Engineer: What surface does this nanobody cover on its target, a YbjN domain-containing protein from Rhodospirillaceae?

Target: MTDTDLHRFLTPALLRETLQAAGYRVGEAKGADGVPVLSSATNGLGFELRLFNPLPDEDDGTPPGVARFADATFRTAFQVRGELPLALVNGWNATHRFARLQLAGGSGAPDGWLIFDMDVVGLGGVTSGNLRAHVEIWDRLLQELLAWLRAELPKLAKAAPVAEPAAEASAA

Starting nanobody: EVQLVESGGGLVQAGGSLRLSCVASGIDPDDFFLAWYRQPPGNERDWVATIPLILLQYADSVKGRFTVSRDNAKNTLYLQMNSLEPEDTATYYCWDILSGIWGQGTLVTVSS

Computed backbone of the complex, before any changes:
């Protein structure tokens, strides 16, 4: 794979090779609709690379059975124990580019999720070098997120209990 | 200086449960950014779960079966492992993200 190689769409194999070339160990599972989900971890943070918008089988020379996708999303998500204010989310989004932070589900409930993601568009063409650059950007953003969480989460812990509720211990 | 000591490993039959402990010293409660990793026999260490303060993250292979919790008074991280499968056989390690220090590990063997 050479940095100037051009790809007209994304495939699970292309994204796996891109991550592996960057030094990541890559797991793969089927998502809810049978679409492959790639997973990895770096510096103690797990993440996924999800494929979206499948392209129909057309006469572009692609072999049958090779799934092709228009875009993908890098994603990491945390289950939230305790309360997490929307101001935390806006603080990241107002000061960072490329990846967005969002709070999904019930704010302040045991089932809340803190989601961090970055989109990649392959439709229209991308080079292998562009895909590698996105992996490098994602890795750097994960490190920045960790540093930012370290700076911001203790402020919340001092305003609210940090211990896990006993009811949540039984959910496993 | 950061020190992490894991315990609670052992032999268990498939479907069983174990609770691992990681006693941490030299870590400020506000810097409690710990992760669990495991190393299956003959393989590299794989990420299992992470707990940056009030946030929790699990690998897909353990979601719904494993739960991370902490006890601030004892400066201890727990990994509750339920519905164990033979594929869960590994040495389990606690890892401090901020310092890069690993514990010594505790062996879990799940027999079929």
């Amino acid at each position: 794979m050479t940095d100037t190689d051009l790809h007209r769409f994304l495939t699970p194999a292309l994204l796996r090779e891109t991550l592996q070339a960057a030094g990541y160990r890559v797991g793969e599972a089927k998502g809810a609709d049978g679409v492959p989900v790639l997973s990895s971890a770096t510096n103690g943070l797990g993440f996924e690379l999800r494929l979206f918008n499948p392209l129909p089988d057309e006469d572009d020379g692609t072999p049958p059975g090779v799934a092709r996708f228009a875009d993908a999303t890098f994603r990491t998500a945390f289950q939230v124990r305790g309360e997490l204010p929307l101001a935390l989310v806006n603080g990241w989004n107002a000061t960072h580019r490329f990846a967005r932070l969002q709070l999904a589900g019930g704010s302040g409930a045991p089932d809340g999720w803190l989601i961090f993601d970055m989109d990649v568009v392959g439709l229209g063409g991308v080079t292998s070098g562009n895909l590698r650059a996105h992996v490098e950007i994602w890795d750097r953003l994960l490190q920045e997120l960790l540093a930012w969480l370290r700076a911001e989460l203790p402020k919340l812990a001092k305003a609210a209990p940090v211990a896990e509720p006993a009811a949540e211990a039984s959910a496993a | 200086e950061v020190q992490l000591v894991e315990s609670g490993g052992g032999l268990v039959q498939a479907g069983g449960s174990l609770r691992l402990s990681c006693v941490a010293s030299g870590i400020d409660p506000d810097d409690f950014f710990l992760a669990w990793y495991r190393q299956p026999p003959g393989n590299e260490r794989d990420w299992v779960a992470t707990i940056p303060l009030i946030l929790l993250q699990y690998a897909d292979s353990v979601k719904g079966r494993f739960t991370v919790s902490r006890d601030n008074a004892k400066n201890t991280l727990y990994l509750q492992m339920n519905s164990l499968e033979p594929e869960d056989t590994a040495t389990y390690y606690c890892w401090d993200i901020l310092s890069g220090i690993w514990g010594q590990g505790t062996l879990v063997t799940v027999s079929s």

Analyst: It spans a helical face around target L146 to P154, a strand from T76 to R81, and the turn at G44. Numbering is sequential along each chain, with no antibody scheme. The structures and outcomes here are all computed, not measured.

Engineer: What does the binder edit D30M do?

Analyst: It gives a large predicted loss. D30 in CDR1 only grazes target P154 and K158, yet the variant has no reliable pose. Negative charge near that lysine may matter more than the light contact suggests.

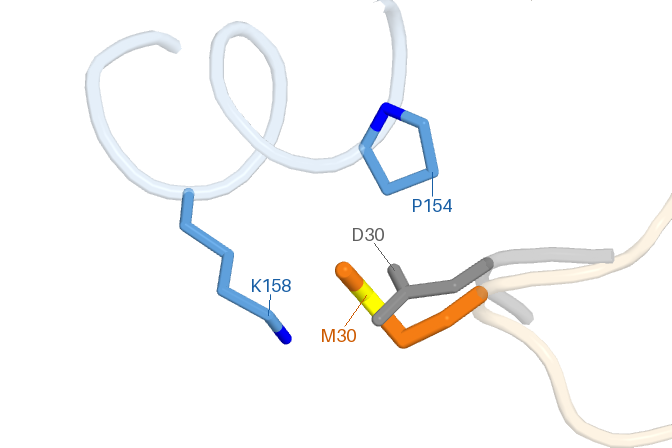
D30M, overlaid on the baseline pose near P154 and K158, with the old side chain gray, the new orange and target residues blue. Each close-up shows one of several predicted models, with close polar atoms joined by dashes; the discussion ignores those that don't recur across predictions.

Engineer: And F33W/L55S/L56R?

Analyst: The modelled interaction gets much weaker, with no dependable placement. In the baseline, F33 in CDR1 rests on target L146, L149 and R150. In CDR2, L55 nestles among target F78, V80, L114, L149 and L153, while L56 lies against R81. Serine would underfill that hydrophobic pocket and arginine might repel R81, but this step cannot separate the edits.

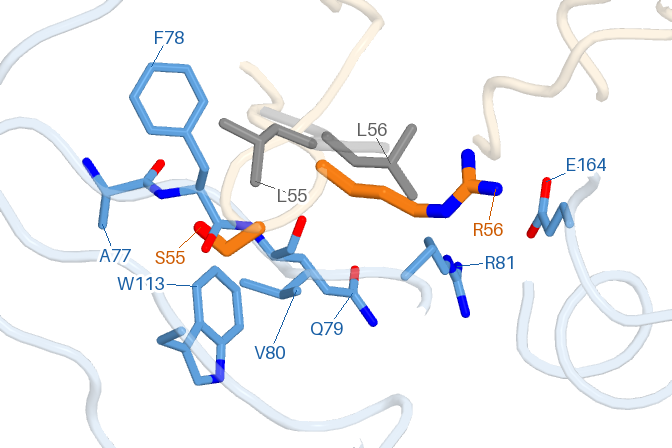
L55S and L56R, overlaid near target F78, Q79, V80 and R81.

Engineer: What about L55Y alone?

Analyst: That is a far poorer predicted binder, and its pose is uncertain. The pocket that holds leucine probably lacks room for a rigid ring and a polar hydroxyl.

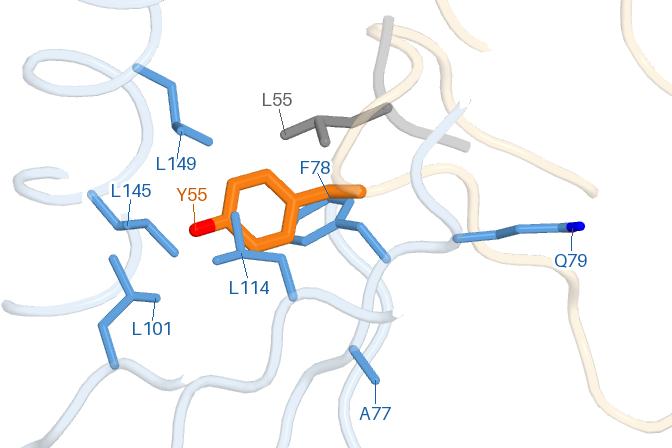
L55Y, overlaid near target F78, L114 and L149.

Engineer: How does L56Q fare?

Analyst: The modelled interface deteriorates sharply, leaving no trustworthy pose. L56 makes a backbone hydrogen bond with target Q79, which glutamine could also make. The likelier cost is losing leucine's nonpolar contact with R81.

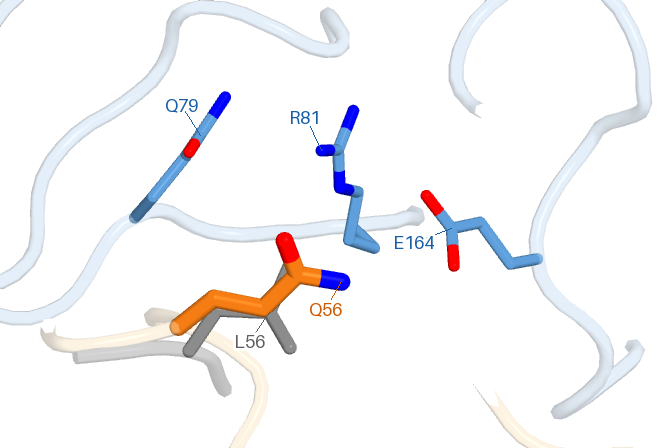
L56Q, overlaid near target Q79 and R81.

Engineer: What comes of T50S?

Analyst: A large predicted gain, so it enters the baseline. Both side chains at this CDR2 position hydrogen-bond to the backbone of target G44, so the contacts don't explain the difference. Dropping threonine's methyl may ease a tight fit.

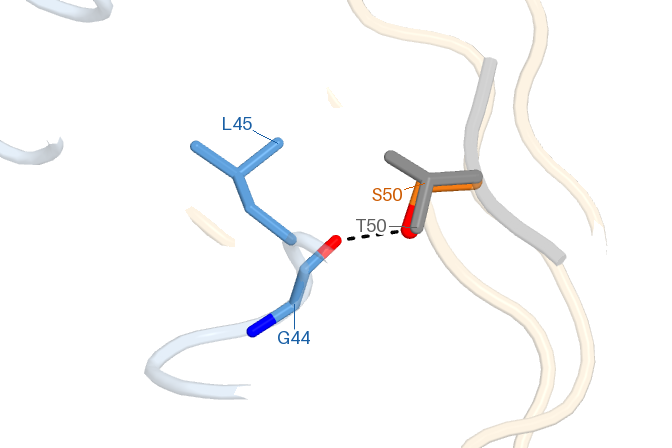
T50S beside target G44 and L45.

Engineer: And Q57L on that baseline?

Analyst: It is computed to be strongly unfavorable, with no settled pose. Q57 in CDR2 hydrogen-bonds to target T76 and the backbones of G46 and A77, and leans on F78. Leucine offers similar bulk but no amide, so it presumably leaves those polar partners unsatisfied.

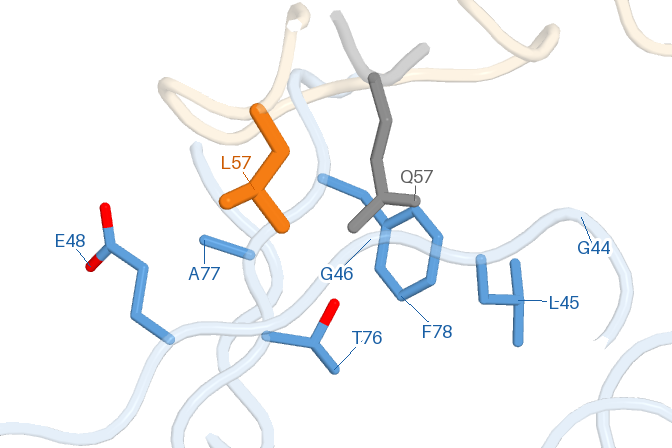
Q57L, overlaid near target G46, T76, A77 and F78.

Engineer: What happens with F33M/L53Y/I54V?

Analyst: The modelled interaction gets weaker, so the baseline stays. M33 retains contact with target L146 and R150. In CDR2, Y53 adds R150 to leucine's partners, L153 and P154, and V54 makes a backbone hydrogen bond with R81. However, binder Y37 and W47 lose contacts with target G44, and binder L56 slips off Q79. The nanobody may be shifting, though no single edit can be blamed.

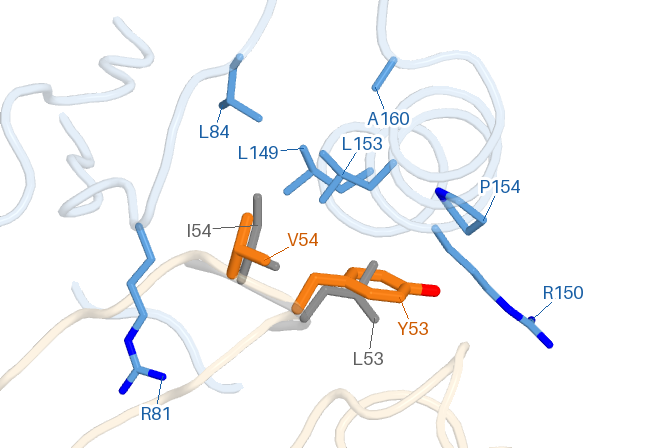
I54V and L53Y near target R81, R150, L153 and P154.

Engineer: What does D31E change?

Analyst: The modelled interface improves, and the edit is kept. This CDR1 residue preserves its salt bridge with target R150 and now also lies against it, plausibly thanks to the extra methylene. The gain comes despite binder L56 and Q57 losing packing with target Q79 and G46, respectively.

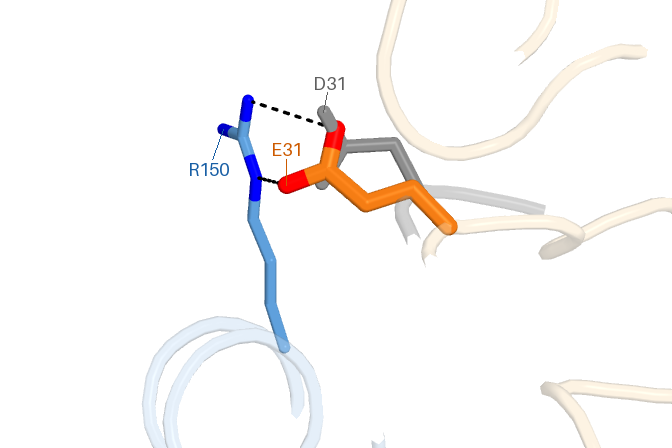
D31E beside target R150.

Engineer: How about S50K?

Analyst: It brings a large predicted loss and no credible pose. Lysine replaces the small hydroxyl that bonds to target G44 with a long, charged chain. Since serine also outranks threonine, space here is probably scarce.

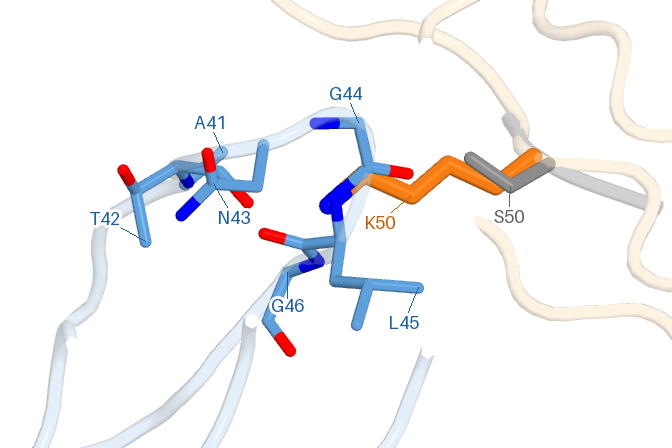
S50K, overlaid near target N43, G44 and L45.

Engineer: And D30L?

Analyst: The variant is a much poorer predicted binder and cannot be placed reliably. Baseline D30 touches target P154, which might seem to suit leucine. But leucine, like methionine, removes the carboxylate near K158, pointing again to a need for charge or polarity.

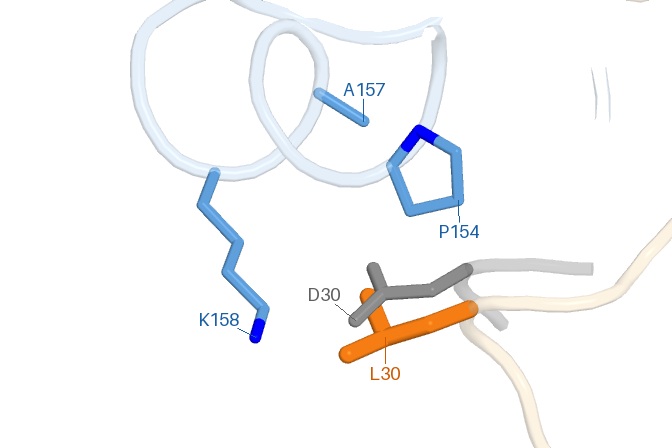
D30L, overlaid near target P154, A157 and K158.

Engineer: What is the effect of G100D?

Analyst: It is computed to be highly unfavorable. Neither residue at this CDR3 position holds a lasting target contact, though binder D30 loses its touch on P154. The contacts explain little; glycine may permit a loop shape that aspartate resists.

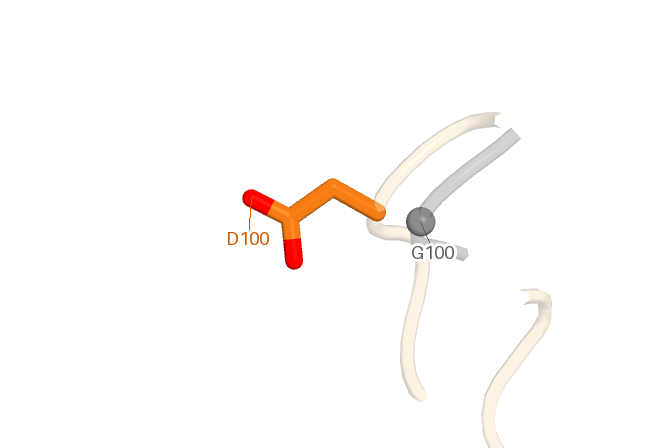
G100D, with no target residue close enough to draw.

Engineer: What about D30R/F33E/L53V?

Analyst: The modelled interaction becomes far weaker, and the pose is unresolved. All these positions face the target helix. Arginine puts positive charge near K158, glutamate replaces the ring against L146 and L149, and valine shortens the reach toward L153 and P154. Any of them could contribute.

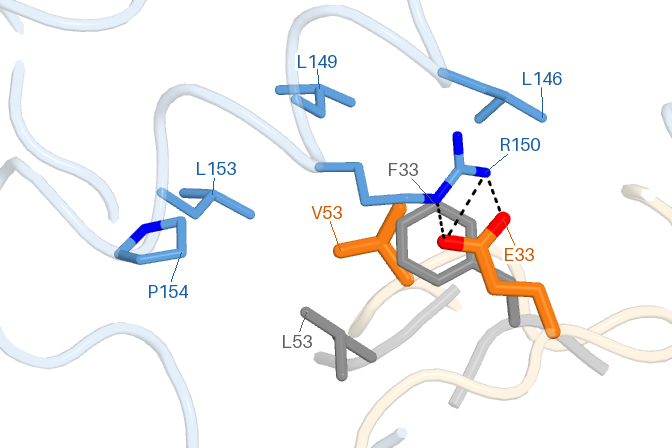
L53V and F33E near target L146, L149, R150, L153 and P154.

Engineer: How does I97F do?

Analyst: The modelled interface deteriorates badly, with no convincing pose. I97 in CDR3 touches both target G44 and L146, and a phenyl ring may be too bulky between the turn and the helix.

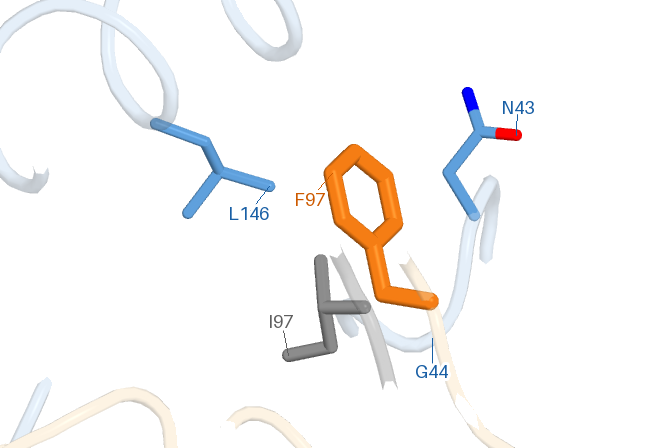
I97F near target N43, G44 and L146.

Engineer: And W95P?

Analyst: The result is a large predicted loss. W95 in CDR3 covers target N43 and G44, whereas proline makes no sustained contact. Binder I97 picks up N43, apparently too little to compensate. Proline may also distort the base of the loop.

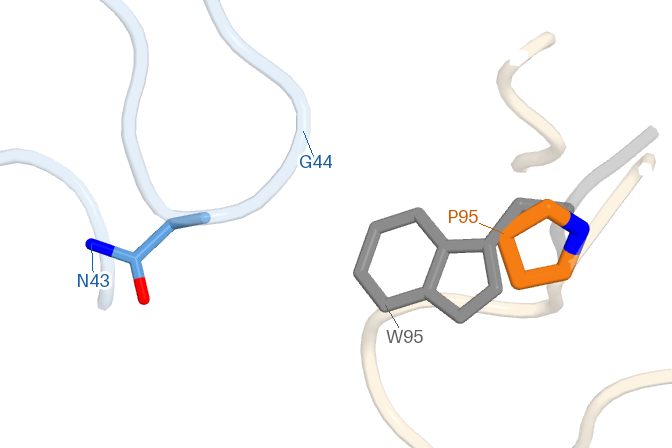
W95P near target N43 and G44.

Engineer: What does L34M/P52L/I54V give?

Analyst: A better predicted binder, which becomes the baseline. In CDR2, L52 keeps proline's contact with target F78 and also reaches L45. V54 preserves the backbone bond with R81 and packs against that residue instead of L84, while binder Q57 gains contact with A77. Position 34 in CDR1 stays off the interface. Fuller hydrophobic packing at 52 is a plausible cause, but no edit is isolated, and I54V also appears in an earlier predicted loss.

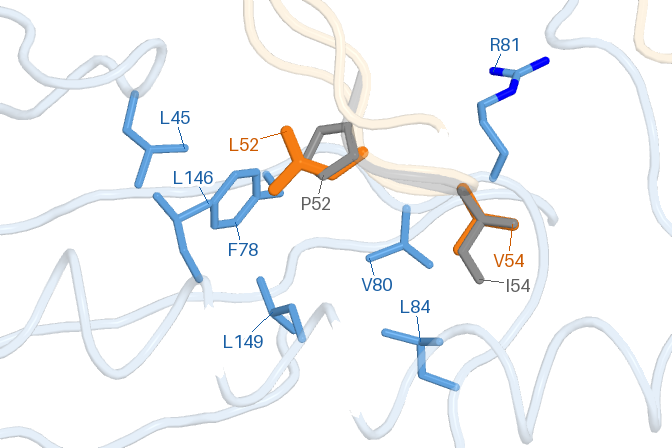
I54V and P52L near target L45, F78, R81 and L84.

Engineer: Which design is best overall?

Analyst: The one carrying D31E/L34M/T50S/P52L/I54V, a far better predicted binder than the start, with a confidently modelled interface.

Final nanobody: EVQLVESGGGLVQAGGSLRLSCVASGIDPDEFFMAWYRQPPGNERDWVASILLVLLQYADSVKGRFTVSRDNAKNTLYLQMNSLEPEDTATYYCWDILSGIWGQGTLVTVSS

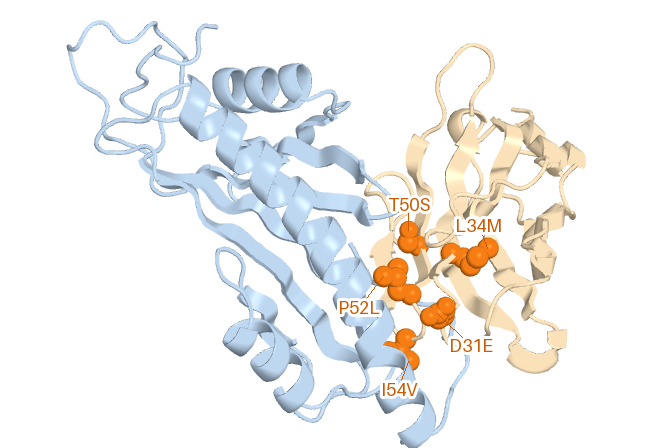
The final complex, with the target pale blue, the binder pale orange and side chains that differ from the start as orange spheres.

Engineer: So what does this target want from a binder?

Analyst: Along the helix, the predictions favor acidic binder residues, D30 and E31, which form salt bridges with target K158 and R150 in the final model, beside hydrophobic F33 and L53. Along the strand, they favor binder L55 in the pocket, backbone pairing through V54 and L56, and the amide of Q57, with L52 supported only in combination.

Around target G44, they favor a small hydroxyl at binder position 50, W95's broad ring and the compact I97. Framework Y37 and W47 also bond to that turn, and binder E44 and D46 pair with target R25, though none of these is varied.

The predictions argue against hydrophobic replacements for binder D30 or Q57, extra bulk at 50, 55 or 97, glutamine at 56, proline at 95 and aspartate at 100.